Ranking antibody variants against a bacterial AsnC/Lrp protein

The starting design is an antibody Fv that sits against a bacterial regulatory protein of the AsnC/Lrp family, mostly through its heavy-chain loops. All structures and binding outcomes here are computed, not measured.

Target: MEARAYVLIEAESGKIGEVLTALRAIDGLIAVDAVTGPYDIVATVQTPDPRQIGRLVMSEIHAISGIKRTITCMVIG

Starting design: VH: QVQLVQSGAEVKKPGASVKVSCKASGYTFTRYFMHWVRQAPGQGLEWMGYIYPFYGETKYNEKFRGKATMTSDTSASTAYMELSSLRSDDTAVYYCARREFVAYYLDYWGQGTTVTVSS VL: DIVMTQSPSTLSASVGDRVTITCKASQDIKNRLAWYQQKPGKAPKLLISDATTLQSGVPSRFSGSGSGTEFTLTISSLQPDDFATYFCQQHMKGLFTFGQGTKLEIK

This is the structural model for those sequences.
Amino acid sequence: MEARAYVLIEAESGKIGEVLTALRAIDGLIAVDAVTGPYDIVATVQTPDPRQIGRLVMSEIHAISGIKRTITCMVIG
Amino acid sequence: QVQLVQSGAEVKKPGASVKVSCKASGYTFTRYFMHWVRQAPGQGLEWMGYIYPFYGETKYNEKFRGKATMTSDTSASTAYMELSSLRSDDTAVYYCARREFVAYYLDYWGQGTTVTVSS
Amino acid sequence: DIVMTQSPSTLSASVGDRVTITCKASQDIKNRLAWYQQKPGKAPKLLISDATTLQSGVPSRFSGSGSGTEFTLTISSLQPDDFATYFCQQHMKGLFTFGQGTKLEIK
């Protein structure tokens, strides 16, 4: 079953550009956008299996230097 | 079962082009990356790039940018790689290989397509 | 780019021997290392993923170890079917790089 998620990313001060560049190197992300509001970046991902979202966040996203925190919002409707 | 079946051997002259096909079966074609890897005679494996059929996203090893063009036909579950302006040093076996979305390895490979470029 | 260096380039061994093939990465690749076996005229076959995970159908005499920059493929008791060329492969930042290969020959 396919899954889609928005990963909300807060970057360390002065690190948004570096984090954007690193996120954009991750294969298969639909979009990576700098945004206004309480988070700095939104990454959009769609995978063949909901369990892969957690693996992507842990193995790819959290591995990026300069990320303060993330929240993963699974699409449910 | 997962199977990748490639088109047959090709003999071409310098300056020509060739389009290799890789037909996938046994899985959902659009959910996996399809990579291309070449092996020149007596040489090791050299990564060329991939296509992600779900979005049509491609990524090329810089060495092959402008030489190789990777496309897919989702209705036929088939990936293609076209090589342009062929030279004798393009003689090689060309493999397609599948990768899962969050994986760091190529789990299934096609049988290979030999492309021979000679005058 | 990340360079993958295998050693040795050629290894001669006898049935029953324990053999070890080493792969070094020029940068930290964590556990994102795979090992492939290739017999003449055949496509490569995935043996080990994520440095240590043995693929289904691969004999237990094969094992992988290492992390970061140095990785090892071990065959605990060599069988006739194991004479082949072995490649390591990394995937970091959307790029795939193979080692140059290790040819395992019968002594």

Numbering runs sequentially along each chain. Antibody residues are marked heavy or light, and all others belong to the target. Heavy Phe33, heavy Tyr50, heavy Arg99 and light His91 surround Asp27 in a target loop. The second heavy loop lies against the strand carrying Gln46, while the third reaches the helix bearing Arg55 and Glu60.

What happens with heavy F33R, which replaces a ring resting on Asp27 and Gly28? Predicted binding is far weaker, and the start remains the incumbent. The model finds no reliable placement for this variant. Arginine might seem a natural partner for aspartate, but the ring's packing probably matters more.

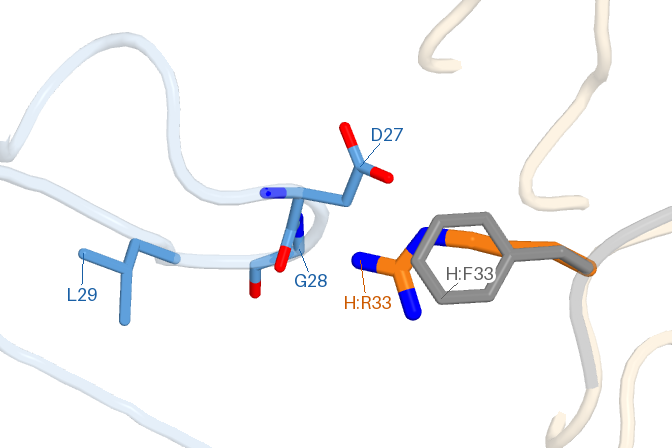
Heavy F33R overlaid on the earlier pose, with the old side chain gray, the new one orange, and target Asp27, Gly28 and Leu29 blue. These views use one predicted model apiece and draw its polar contacts as dashes; the text follows the consensus of the predictions, so the two can differ.

Heavy Lys59 only grazes Ala25 and Asp27, so what does heavy K59E do? The variant is much less likely to bind, by the model, and is dropped. Its placement is uncertain, but a new negative charge near Asp27 plausibly repels the target.

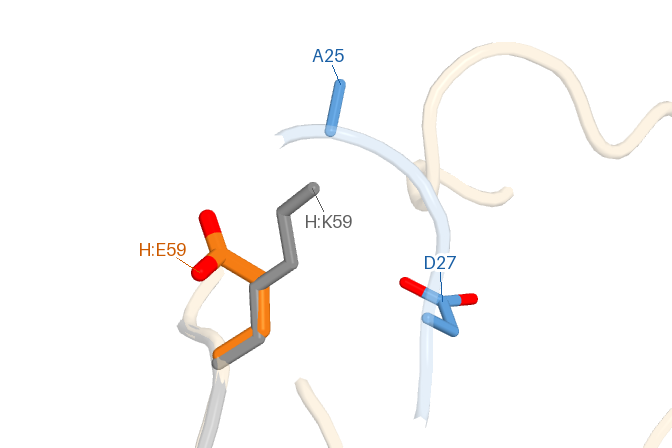
Heavy K59E overlaid on the earlier pose, beside target Ala25 and Asp27.

How about heavy F101Y, which adds a hydroxyl to a ring lying against Gly28, Val45 and Thr47? Predicted binding is about the same, so phenylalanine stays. The tyrosine hydrogen-bonds to the Gly28 backbone and exchanges Val45 and Thr47 for Gln52 and Leu56, apparently an even trade.

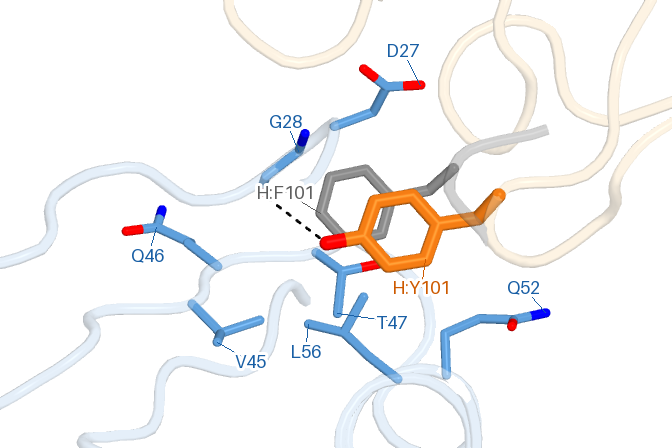
Heavy F101Y among target Gly28, Val45, Thr47, Gln52 and Leu56.

Heavy Glu57 hydrogen-bonds to the Gly28 backbone. What follows from reversing its charge with heavy E57K? This is predicted to boost binding, and the variant becomes the incumbent. The lysine bonds to the backbone of Asp27 and Leu29, while some contacts elsewhere shift. A positive hydrogen-bond donor likely suits this acidic loop and its carbonyl oxygens.

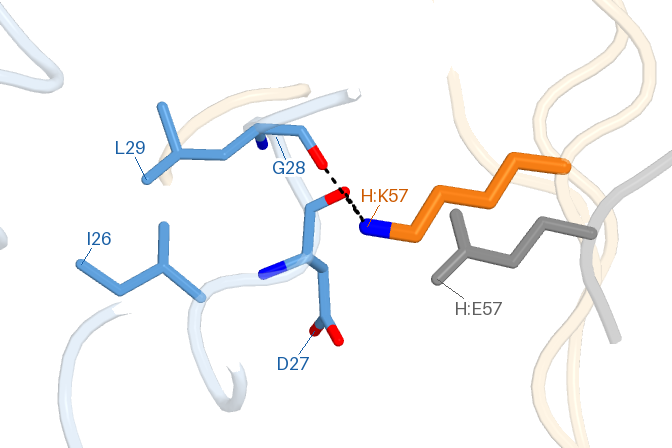
Heavy E57K beside target Asp27, Gly28 and Leu29.

What of heavy Y50R + Y52W? The first tyrosine packs and hydrogen-bonds with Asp27, and the second now just brushes Gln46, Thr47 and Pro48. Predicted binding is weaker, so both stay. Heavy Arg50 forms a salt bridge with Asp27 and heavy Trp52 meets Gly28 and Ile30, but heavy Phe54 leaves Gln46 and Thr47. The larger residues may displace their neighbours, though neither can be blamed alone.

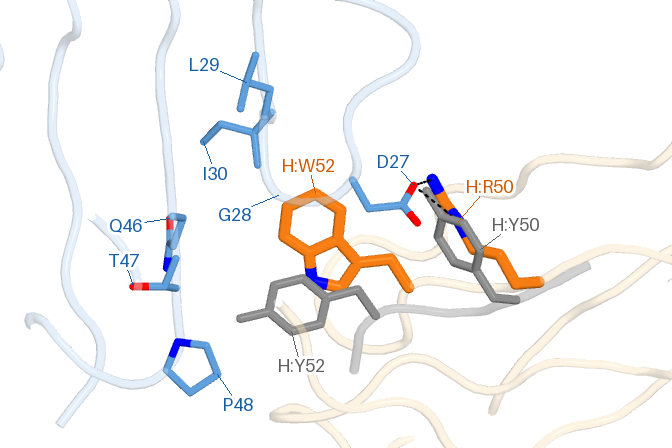
Heavy Y50R + Y52W with target Asp27, Gly28, Ile30 and Gln46.

Heavy Thr30 scarcely reaches Pro48. How does heavy T30A fare? Predicted binding is essentially unchanged, and the incumbent stands. Alanine makes the same glancing contact, suggesting that this side chain contributes little.

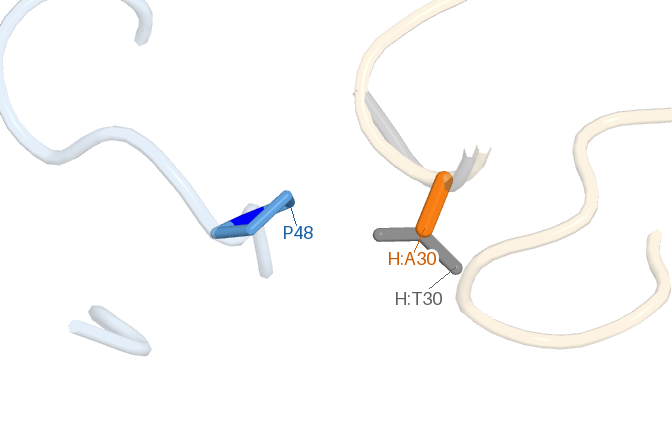
Heavy T30A near target Pro48.

Heavy Val102 nestles against Arg55 and Leu56, its backbone hydrogen-bonded to Arg55. What does heavy V102L bring? It is predicted to diminish binding and is set aside. Leucine touches both residues, but the backbone bond disappears and heavy Phe101 leaves Val45. The longer side chain may nudge the loop out of position.

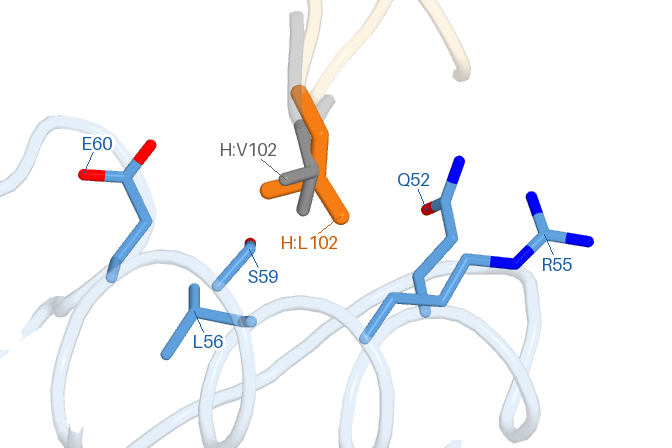
Heavy V102L against target Arg55 and Leu56.

What if heavy F54Y + V102I changes that valine together with the ring covering Glu2, Gln46, Thr47 and Pro48? By the model, this variant is less likely to bind, and neither mutation is kept. Heavy Tyr54 retains the packing and adds a hydrogen bond to Glu2, while heavy Ile102 loses the backbone bond to Arg55. That loss echoes the leucine variant, but the mutations' effects cannot be separated.

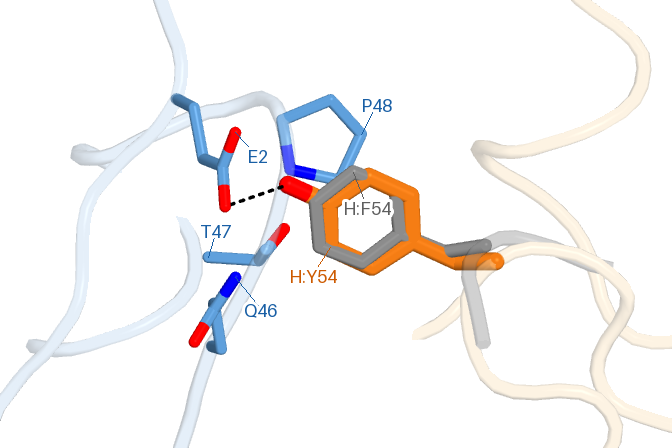
Heavy F54Y with target Glu2, Gln46, Thr47 and Pro48.

And heavy F54M + light R32W, replacing the same ring and an arginine bonded to the Ser59 backbone? Predicted binding is much weaker, so the incumbent holds. No dependable structure emerges to explain it. Losing the flat ring, putting bulk beside the helix, or both could be responsible.

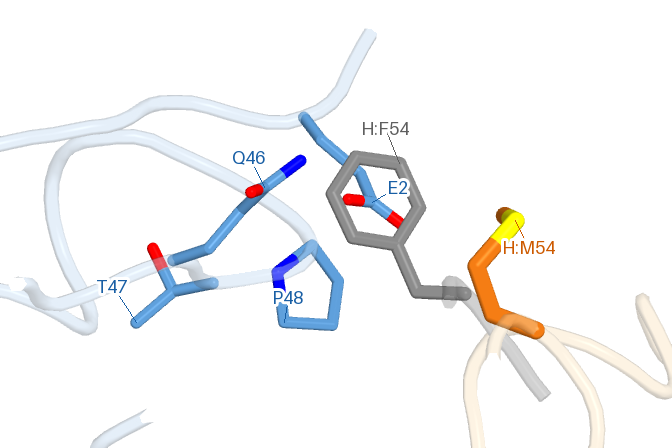
Heavy F54M with target Glu2, Gln46, Thr47 and Pro48.

Heavy Arg31 rests on Pro48 and forms a salt bridge with Asp49, close to the positive Arg51, while heavy Tyr104 leans on Glu60. Where does heavy R31Y + Y104H rank? It is more likely to bind, by the model, and both mutations carry forward. Heavy Tyr31 packs against Pro48 and Asp49 and bonds through its backbone to Gln52. Glu60 gains a hydrogen bond from heavy His104 and a salt bridge from light Arg32, which releases Ser59. Less repulsion and better partners for Glu60 may both help.

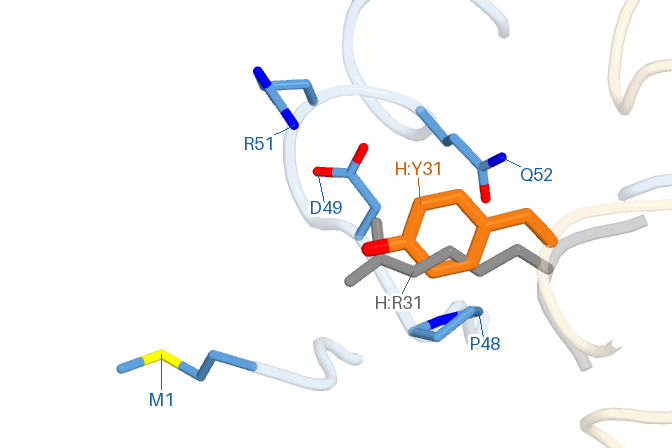
Heavy R31Y near target Pro48, Asp49, Arg51 and Gln52.

Heavy Phe54 still spans Glu2, Gln46, Thr47 and Pro48. What comes of heavy F54I? Predicted binding weakens, and phenylalanine is retained. Isoleucine holds only Pro48, so this patch seems to need a ring's breadth as well as hydrophobicity.

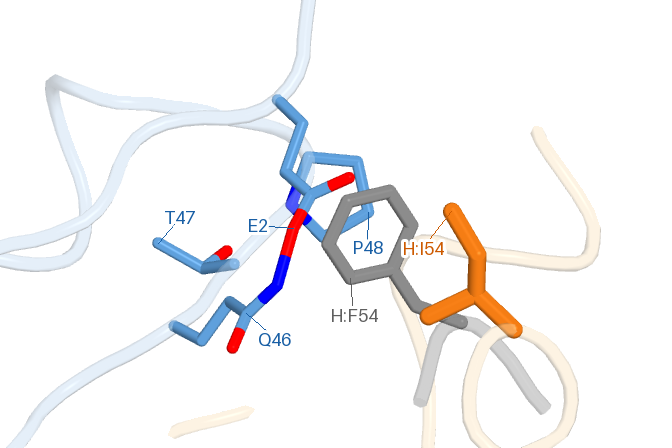
Heavy F54I with target Glu2, Gln46, Thr47 and Pro48.

Next door, heavy Tyr55 lies on Ile30. What would you expect from heavy Y55V? Predicted binding is stronger, making this the incumbent. Valine touches Gln46 instead. A compact side chain may fit more easily here, though the contacts alone do not explain the gain.

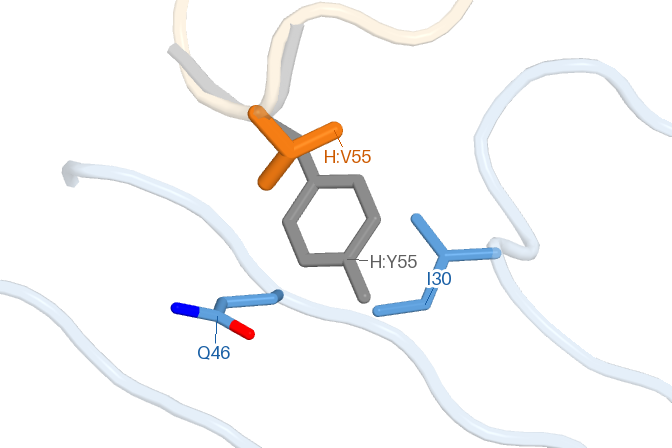
Heavy Y55V with target Ile30 and Gln46.

Heavy Val102 now contacts Arg55, Leu56 and Glu60. How does heavy V102W compare? It is predicted to diminish binding greatly and is rejected. Tryptophan keeps only Arg55, and a salt bridge between heavy Glu100 and Arg55 is lost. The ring is probably too large to settle against the helix.

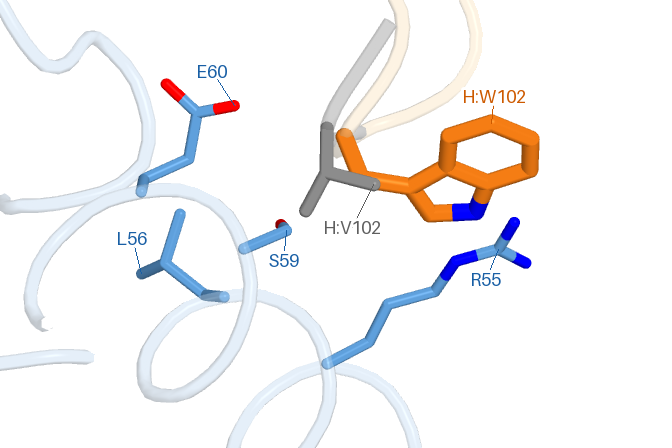
Heavy V102W beside target Arg55, Leu56 and Glu60.

What does heavy V102L do to those same valine contacts in this newer background? Predicted binding is again weaker, so valine stays. Leucine keeps Arg55 and Leu56 but misses Glu60. The heavy Glu100 salt bridge also goes, and heavy Tyr31 loses Asp49 and Gln52, suggesting that a little extra bulk disturbs even the neighbouring loop.

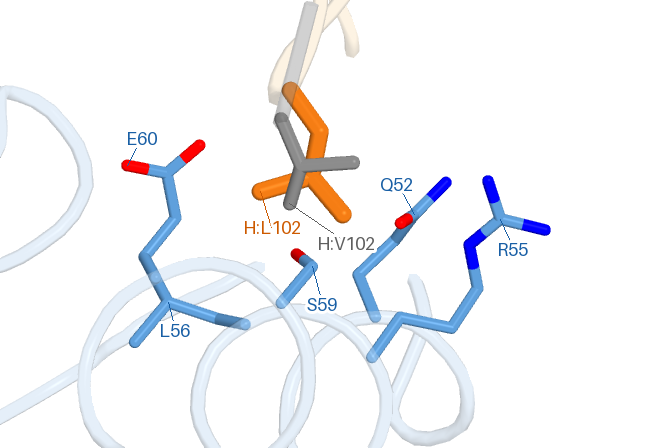
Heavy V102L with target Gln52, Arg55, Leu56 and Glu60.

What about heavy V102Y, offering a ring and a hydroxyl where valine meets the helix? The model finds this variant far less likely to bind, leaving the incumbent in place. Tyrosine packs and hydrogen-bonds with Arg55 but loses Leu56 and Glu60, and the heavy Glu100 salt bridge breaks. The added bond apparently cannot offset a poor fit.

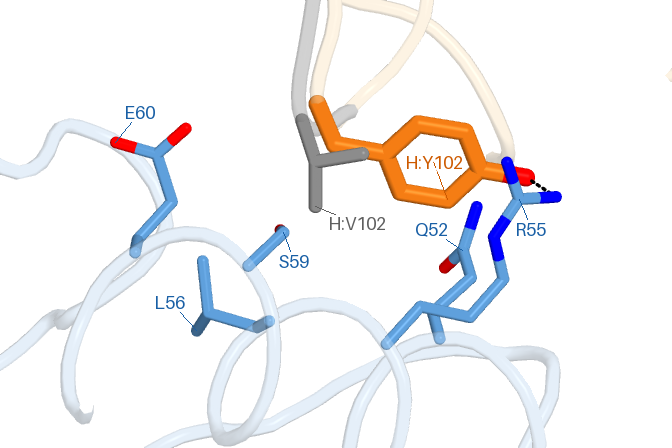
Heavy V102Y beside target Arg55, Leu56 and Glu60.

The best design overall carries heavy R31Y + Y55V + E57K + Y104H. Its predicted binding is far stronger than the start's, and its interface is modelled with confidence.

Final design: VH: QVQLVQSGAEVKKPGASVKVSCKASGYTFTYYFMHWVRQAPGQGLEWMGYIYPFVGKTKYNEKFRGKATMTSDTSASTAYMELSSLRSDDTAVYYCARREFVAHYLDYWGQGTTVTVSS VL: DIVMTQSPSTLSASVGDRVTITCKASQDIKNRLAWYQQKPGKAPKLLISDATTLQSGVPSRFSGSGSGTEFTLTISSLQPDDFATYFCQQHMKGLFTFGQGTKLEIK

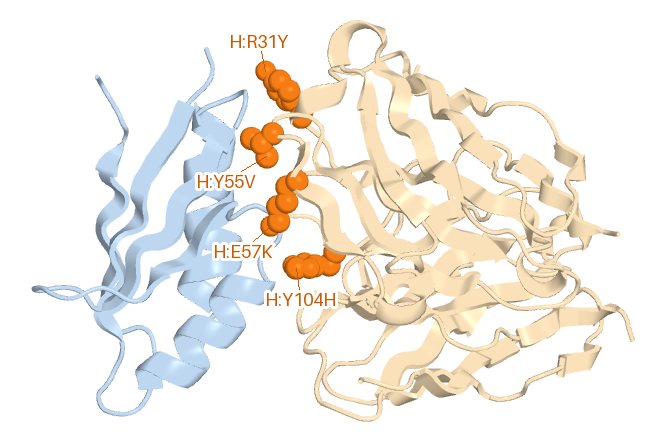
The final complex, with the target pale blue, the antibody pale orange and side chains that differ from the start as orange spheres.

So what does this target want? Around Asp27, the predictions favor positive charges and hydrogen-bond donors, supplied by heavy Lys57, heavy Lys59, heavy Arg99 and heavy Tyr50, alongside the ring of heavy Phe33. Around Pro48 they favor aromatic packing from heavy Phe54, with a compact heavy Val55 beside it on Gln46. At the helix they favor a ring at heavy position 101 and a small, branched valine at heavy 102. Heavy Tyr31 and heavy His104 are favored as a pair, with the histidine joining light Arg32 at Glu60.

The predictions argue against acidic residues near Asp27, trading the rings there for arginine, and enlarging heavy Val102. A new hydrogen bond or salt bridge is best judged together with the contacts it displaces.